This site on a plant ADP-ribosylation factor poses a problem of mixed chemistry. Aromatic and aliphatic side chains lie beside lysines, histidines and exposed backbone, so a binder must displace water from greasy surface without stranding polar groups.

Target sequence: MGGAVSRLAKKLFPKNQVRIVMVGLDASGKTTILYKLKLGDIVTTVPTIGFNVETIEYKNISFTVWDVGGQDKIRPLWKHYFHHTQGLIFVVDSNDRERISEARSELHRILNENAELSNAALLVFANKKDLPNAMSVSEMAYMLGLHLLSHRRWYIQQTSATSGEGLYEGLDWLSNNISNKAA

The starting design is a helical minibinder of 69 residues: SFFTPAASLELMMLLLQFDATKDPRIKRRIERLIEKYDRLLDESDDPEEEKQHYLNFRRDFMALYEEAQ

Backbone model:
């Protein structure tokens, strides 16, 4: 599994800087995915009270992970962080039926409130597919309202962050769908 | 660009810390960073779009910062 982001960088080279932001609710598995994607160059963790952000930089790719639940006070500033973002990865726990509606609300809120993401490709990681009651891809797509997203390239990929299954396939789709011209 | 995603993230984190603690040392750090980026804006050869991006961030940030004080 090591080198997934390195493979992504090779496919996108020599394009300009590519920014990918990974978001999702707490406990969705974002941190485990980040460690599975390892680049060998971990750059920054910026700890704050009740907010955790990690950034990986490798060559022309910047990869930032944060939790979207809570922190309503700075939400009006999020649009400025998404400046020049070409890919958005939304991580969701496919076994957490109690919070799927919350995940849907956060996803659509991010997309609707941040015009800077209008051209970003959306990759959904339906994580924890290895758990016994995980929702199917088609059920997840419907529950997240992905069918309602017009004028956006999106894809949903089942993943197991603990095993790494599905991560390369999802990132491969993303690399082929990022609108990263010489800008 | 003189005002990067990392710069915006740093200011967002400081605002959360200031709102939670009201620590005058955090207030001072915020104000020094804004002064720095204002100075870099004046000195920058960046495209107008990038300069306007900082000004838009600054406007929205200062509104929230005033509310936190």
């Amino acid at each position: 599994m090591g080198g997934a982001v390195s493979r992504l960088a090779k496919k996108l080279f020599p394009k300009n800087q590519v920014r990918i932001v990974m978001v999702g609710l707490d406990a969705s598995g974002k941190t485990t995915i980040l460690y599975k994607l390892k680049l060998g160059d971990i750059v920054t963790t910026v700890p704050t009270i009740g907010f955790n952000v990690e950034t990986i930089e490798y060559k022309n790719i910047s990869f930032t992970v944060w939790d979207v639940g809570g922190q309503d006070k700075i939400r009006p500033l999020w649009k400025h962080y998404f400046h020049h973002t070409q890919g958005l990865i939304f991580v969701v726990d496919s076994n957490d039926r109690e919070r799927i509606s919350e995940a849907r609300s956060e996803l659509h809120r991010i997309l609707n409130e941040n015009a800077e993401l209008s051209n970003a490709a959306l990759l959904v990681f339906a994580n924890k597919k290895d758990l016994p009651n995980a929702m199917s891809v088609s059920e997840m797509a419907y529950m997240l309202g992905l069918h309602l997203l017009s004028h956006r390239r999106w894809y949903i990929q089942q993943t197991s962050a603990t095993s790494g299954e599905g991560l390369y396939e999802g990132l491969d789709w993303l690399s082929n769908n990022i609108s990263n011209k010489a800008a | 660009s003189f005002f990067t995603p990392a710069a915006s993230l740093e200011l967002m984190m400081l605002l959360l810390q200031f709102d939670a603690t009201k620590d005058p040392r955090i207030k001072r750090r915020i104000e020094r960073l804004i002064e720095k980026y204002d100075r870099l804006l004046d000195e920058s050869d960046d495209p107008e779009e990038e300069k306007q991006h900082y000004l838009n961030f600054r406007r929205d940030f200062m509104a929230l910062y005033e509310e936190a004080q």

Every structure and effect on binding here comes from computation, not experiment. Each variant makes replacements in the baseline, the best binder so far. Residues belong to the binder unless marked as the target's.

## Variant 1

Problem: What happens to binding when the binder carries Met12 to Arg, Asn56 to Asp and Phe61 to Leu?

Solution: Predicted binding deteriorates sharply, and the variant cannot be placed reliably. In the baseline, Met12 on helix 1 nestles among target Ile74, Leu77 and Tyr81. On helix 3, Phe61 meets target Leu77 and Asn56 grazes target His80. Burying arginine's charge in a greasy patch is plausibly costly, but any of the replacements could contribute.

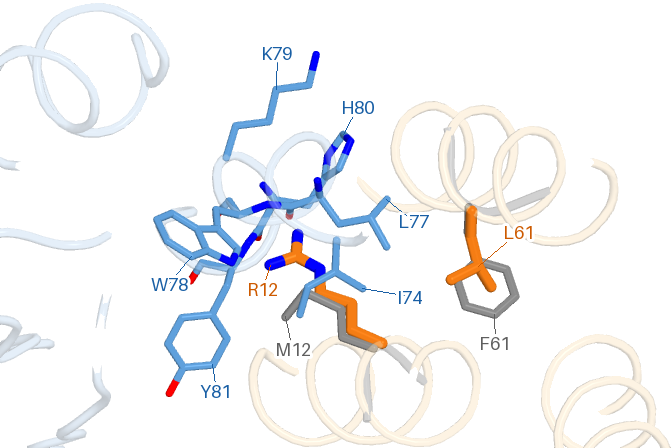
Met12 to Arg and Phe61 to Leu are overlaid on the earlier pose, with old side chains gray, new ones orange and target residues, including Ile74, Leu77 and Tyr81, blue. The close-ups each come from a single predicted structure, whose polar contacts are dashed; the text follows the consensus of the predictions, so the two can differ.

## Variant 2

Problem: Does the variant with Met13 to Gln, Arg39 to Lys and Glu43 to Gln hold the target more tightly?

Solution: Seemingly yes, by prediction, and all three replacements enter the baseline. Met13 on helix 1 rests against target Val46, Thr48 and Phe51. Glutamine gives up the threonine contact but adds a hydrogen bond to the backbone of target Phe51. Positions 39 and 43 on helix 2 make no lasting target contact, so Gln13 is the likeliest contributor, though it is not tested alone.

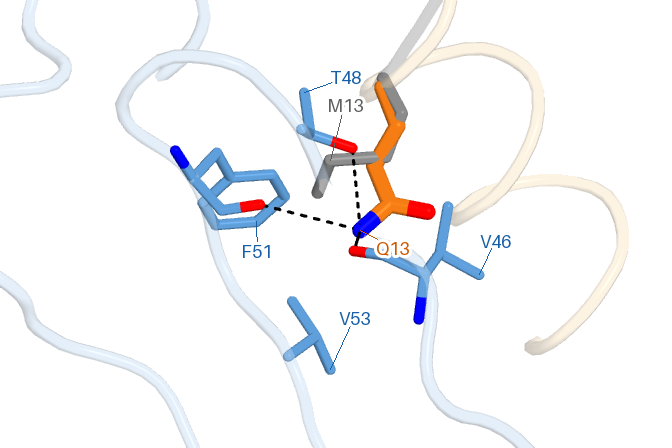
Met13 to Gln appears beside target Val46, Thr48 and Phe51.

## Variant 3

Problem: Rank Tyr65 to Phe against the baseline: which binds more strongly?

Solution: The baseline is predicted to bind far more strongly. Tyr65 on helix 3 has no persistent target contact, yet removing its hydroxyl leaves no dependable model of the complex. The contacts do not explain this.

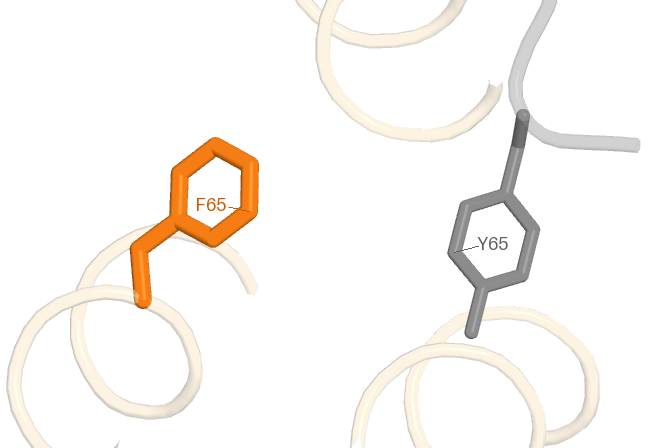
Tyr65 to Phe is overlaid on the earlier pose, with no target residue near enough to draw.

## Variant 4

Problem: What does Asn56 to Asp alone do to binding?

Solution: It severely impairs computed binding, leaving the binder's placement uncertain. Asn56 only brushes target His80. The replacement adds negative charge with little change of shape, but so marginal a contact does not account for the loss.

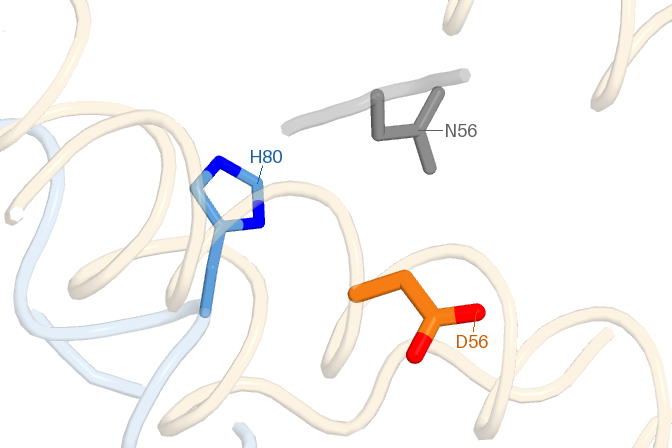
Asn56 to Asp is overlaid on the earlier pose near target His80.

## Variant 5

Problem: Do Phe57 to Trp, Asp60 to Asn and Phe61 to Tyr make the association less stable?

Solution: Yes, the modelled association becomes much less stable, with no trustworthy arrangement. In the baseline, Phe57 lies against target His80 and Phe61 against target Leu77, while Asp60 forms a salt bridge with target Lys79 and a hydrogen bond to target His80. Larger rings may crowd this face of helix 3, and asparagine cannot supply the charge. These effects are not separated here.

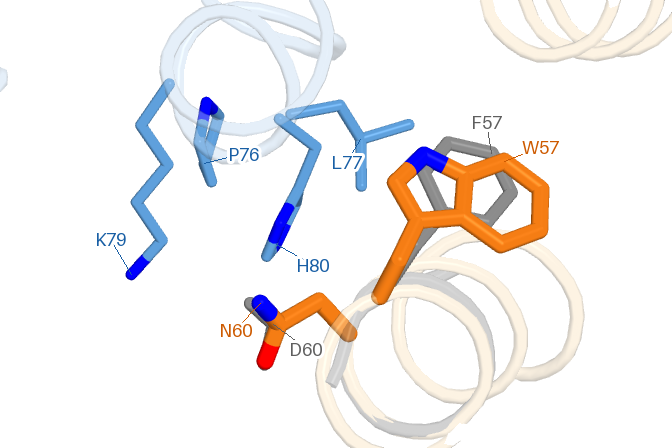
Asp60 to Asn and Phe57 to Trp are overlaid on the earlier pose by target Leu77, Lys79 and His80.

## Variant 6

Problem: What happens to binding with Asp19 to Glu, Asn56 to Lys and Leu64 to Trp?

Solution: Binding is expected to deteriorate greatly, and no reliable complex emerges. Asp19 on helix 1 pairs with target Lys73, Asn56 skims target His80, and Leu64 on helix 3 touches target Pro76 and Leu77. A longer acid, an added positive charge or a bulky indole could each disturb the fit.

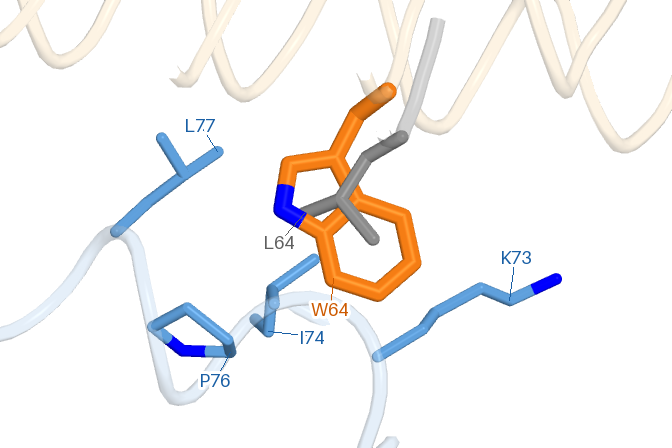
Leu64 to Trp is shown with target Lys73, Ile74, Pro76 and Leu77.

## Variant 7

Problem: Does the Ser8 to Ile variant hold the target more tightly?

Solution: Yes, its predicted grip tightens, and Ile8 joins the baseline. Serine on helix 1 scarcely reaches target Tyr81, whereas isoleucine sits against both target His80 and Tyr81. The larger, nonpolar side chain probably covers ring surface that serine leaves exposed. His53 also trades its packing against target His80 for a hydrogen bond to that residue's backbone.

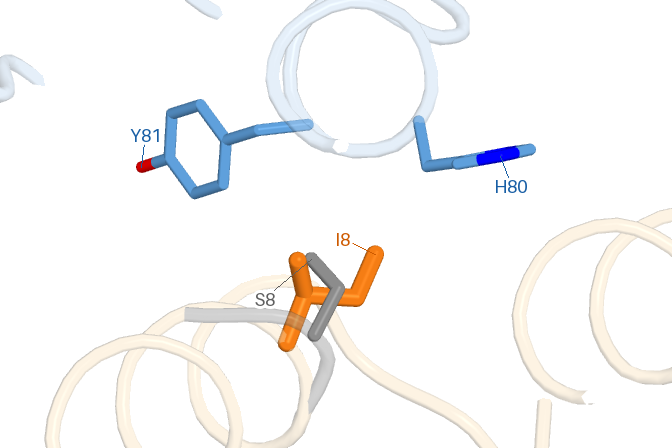
Ser8 to Ile appears beside target His80 and Tyr81.

## Variant 8

Problem: Which binds more strongly, the baseline or a variant with Leu9 to Phe, Glu50 to Gln and Asp60 to Tyr?

Solution: The baseline does, by a wide computed margin, and the variant's position is unresolved. Leu9 on helix 1 fits against target Phe51, Val53 and Tyr81, where a rigid ring may be awkward. On helix 3, Glu50 hydrogen-bonds to target His84 and Asp60 engages target Lys79 and His80. Removing both charges may weaken that polar edge.

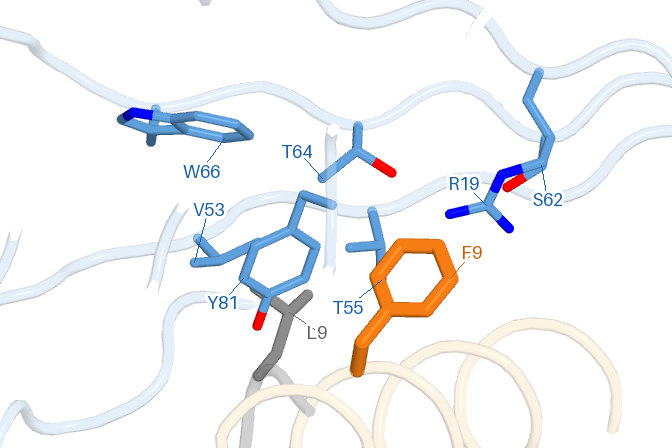
Leu9 to Phe is shown among target residues including Val53, Trp66 and Tyr81.

## Variant 9

Problem: What do Ile8 to Phe, Leu16 to Phe and Phe61 to Leu do to binding?

Solution: They impair predicted binding. Phe8 adds contact with target Leu77, which Leu61 still reaches. Phe16 keeps target Phe51 and Ile74 and extends to target Gly50 and Gln71, while Met12 gains target Trp78. However, Leu9 leaves target Phe51, and Glu50 loses its hydrogen bond to target His84. Extra bulk on helix 1 may buy new contacts at the expense of existing ones.

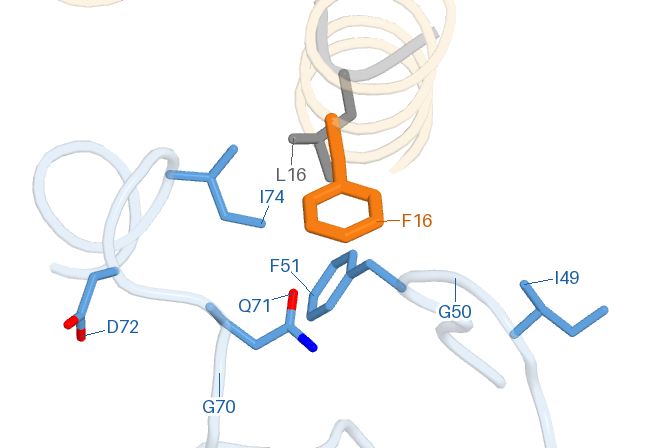
Leu16 to Phe appears with target Gly50, Phe51, Gln71 and Ile74.

## Variant 10

Problem: Does Asp60 to Asn alone make the association less stable?

Solution: Yes, computed stability falls steeply, and no convincing placement remains. Asparagine is about the size of aspartate and could still hydrogen-bond to target His80, but it cannot form the salt bridge with target Lys79. This suggests that the charge matters, and its removal may also contribute to the losses in variants 5 and 8.

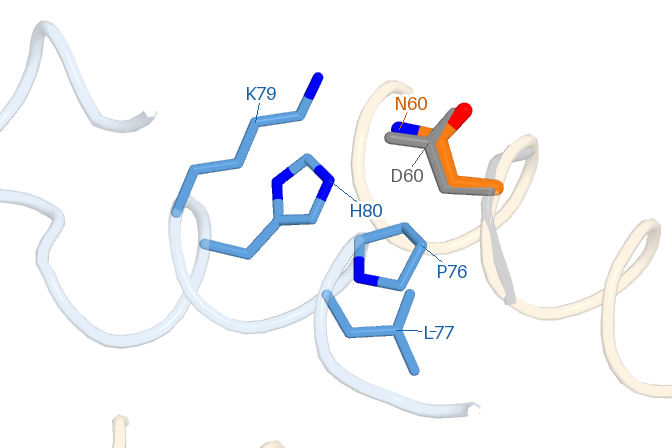
Asp60 to Asn is overlaid on the earlier pose beside target Lys79 and His80.

## Variant 11

Problem: What happens to binding with Gln13 to Arg, Gln17 to Glu and Glu50 to Asp?

Solution: Predicted binding stays about level, so the baseline stands. In that design, Gln13 now hydrogen-bonds to target Thr45 and touches target Phe51. Arginine keeps the ring contact but exchanges target Thr45 for Thr48. Glu17 loses a faint loop contact, and the shorter Asp50 no longer bonds to target His84. Both hydrogen bonds seem dispensable here, unless the replacements offset one another.

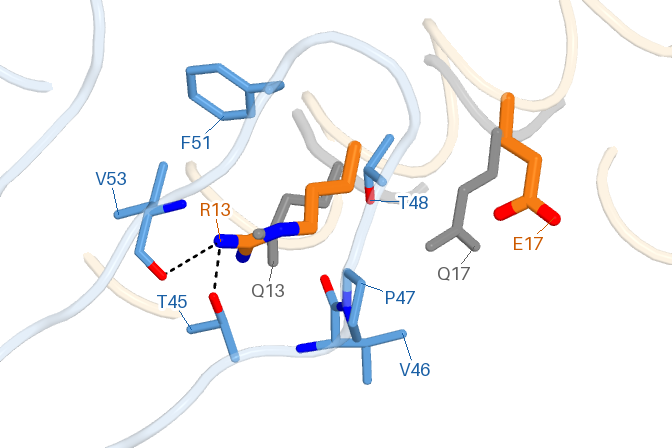
Gln13 to Arg and Gln17 to Glu are shown near target Thr45, Thr48 and Phe51.

## Variant 12

Problem: Does the Leu9 to Tyr variant hold the target more tightly?

Solution: Seemingly not; its modelled grip loosens. Tyrosine retains leucine's contacts with target Phe51, Val53 and Tyr81 and adds a hydrogen bond to target Thr45. Gln13, however, loses its hold on that same threonine. The new bond merely replaces an old one, and the ring may fit less comfortably than leucine.

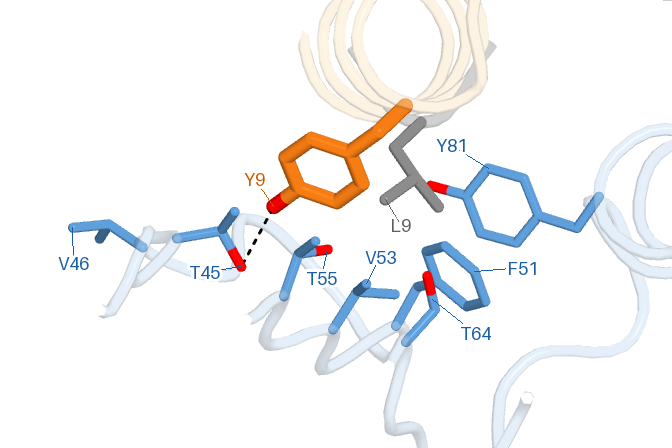
Leu9 to Tyr appears among target Thr45, Phe51, Val53 and Tyr81.

## Variant 13

Problem: Rank Gln17 to Ala against the baseline: which binds more strongly?

Solution: Neither; they look equivalent in the prediction, and Gln17 stays. From helix 1 it only skirts the target loop at Val46, Pro47 and Thr48. Alanine gives up that touch, while Leu64 picks up target Pro76. The glutamine apparently contributes little.

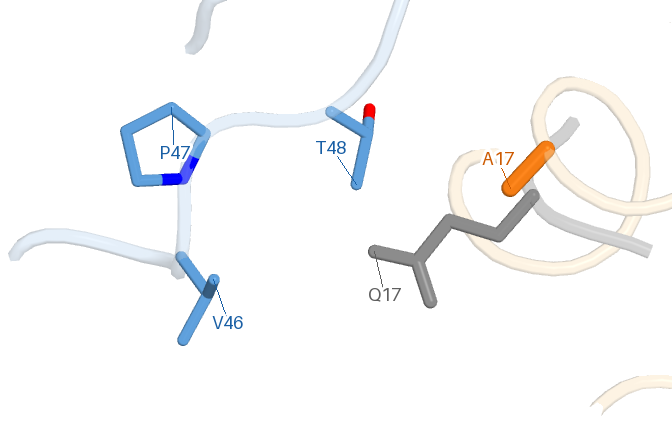
Gln17 to Ala is shown beside target Val46, Pro47 and Thr48.

## Variant 14

Problem: What do Ala7 to Asn, Glu35 to Asp and Asn56 to Asp do to binding?

Solution: They leave computed binding essentially unchanged and are not kept. Positions 7 and 35 have no steady target partner before or after. Asp56 grazes target His80 as asparagine does, and Leu64 gains target Pro76. Asn56 to Asp is very damaging in variant 4, so its effect seems to depend on context, perhaps Ile8 or the accompanying replacements. The contacts do not settle why.

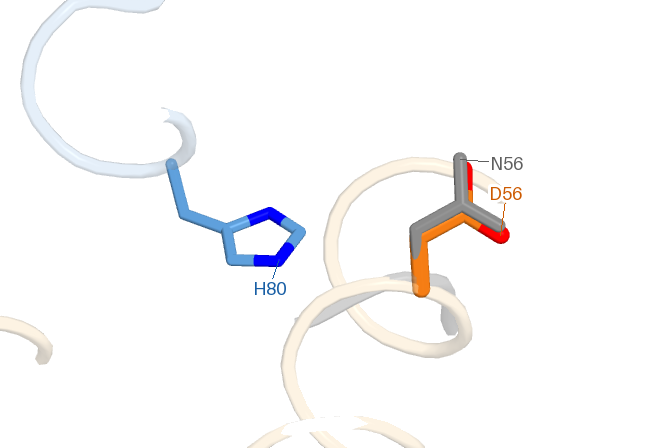
Asn56 to Asp appears next to target His80.

## Variant 15

Problem: Does Leu64 to Met make the association less stable?

Solution: No, predicted stability is about the same, and the baseline keeps leucine. Flexible methionine preserves contact with target Leu77 and spreads to target Ile74 and Pro76. Meanwhile Asp19 stops packing against target Lys73, although their salt bridge survives. The gains and the loss may cancel.

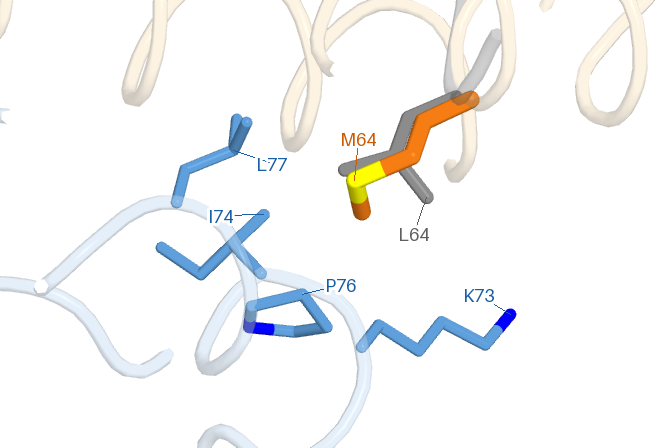
Leu64 to Met is shown with target Lys73, Ile74, Pro76 and Leu77.

## Variant 16

Problem: What happens to binding with Met12 to Ile, Gln13 to Leu and Leu15 to Phe?

Solution: Binding is predicted to deteriorate. Ile12 keeps methionine's partners, target Phe51, Ile74 and Leu77, and Phe15 reaches target Lys73 as well as Ile74. Leu13 still touches target Thr45 and Phe51 but loses the hydrogen bond, and Leu9 slips off target Phe51. Altered shapes or the missing polar group could be responsible, but no replacement is isolated.

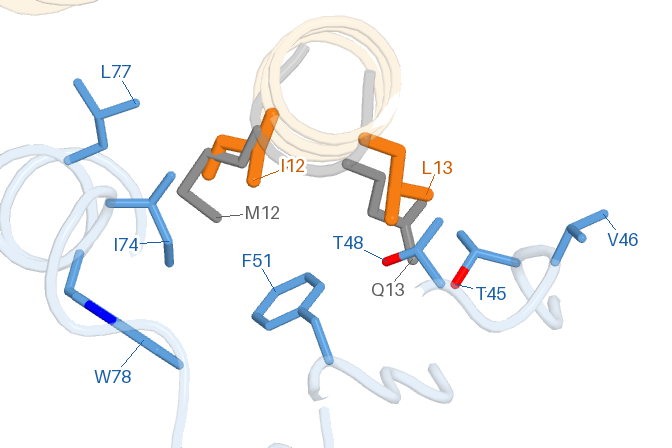
Gln13 to Leu and Met12 to Ile appear with target Thr45, Phe51, Ile74 and Leu77.

## What the target wants

The best design is variant 7, which carries Ser8 to Ile, Met13 to Gln, Arg39 to Lys and Glu43 to Gln and is predicted to bind far better than the start.

Final sequence: SFFTPAAILELMQLLLQFDATKDPRIKRRIERLIEKYDKLLDQSDDPEEEKQHYLNFRRDFMALYEEAQ

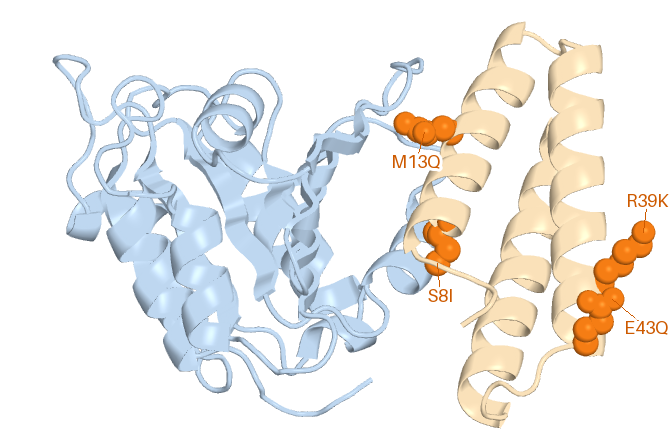
The whole final complex shows the target in pale blue and the binder in pale orange, with side chains that differ from the start as orange spheres.

The predictions favor a nonpolar, nonaromatic face on helix 1. Ile8 covers target His80 and Tyr81 and is the only gain traced to a single replacement. Pro5 meets target Arg19 and Tyr81, while Leu9, Met12, Leu15 and Leu16 cover the patch around target Phe51, Val53 and Ile74. From helix 3, the hydrophobic Phe57, Phe61 and Leu64 close around target Leu77, with methionine tolerated at 64.

At the rim, the predictions favor polar partners, most clearly a negative charge at 60 facing target Lys79. Asp19 pairs with target Lys73, and Gln13, Glu50 and His53 supply hydrogen bonds, although positions 13 and 50 allow some polar alternatives and nearby 17 asks for little.

They disfavor neutralizing Asp60, placing tyrosine at 9 and, for unexplained reasons, removing the hydroxyl of Tyr65. Aspartate at 56 is risky in some contexts. Every variant that adds or enlarges an aromatic ring at the interface has weaker predicted binding, though most carry other replacements too. This site appears to reward a close fit more than added bulk.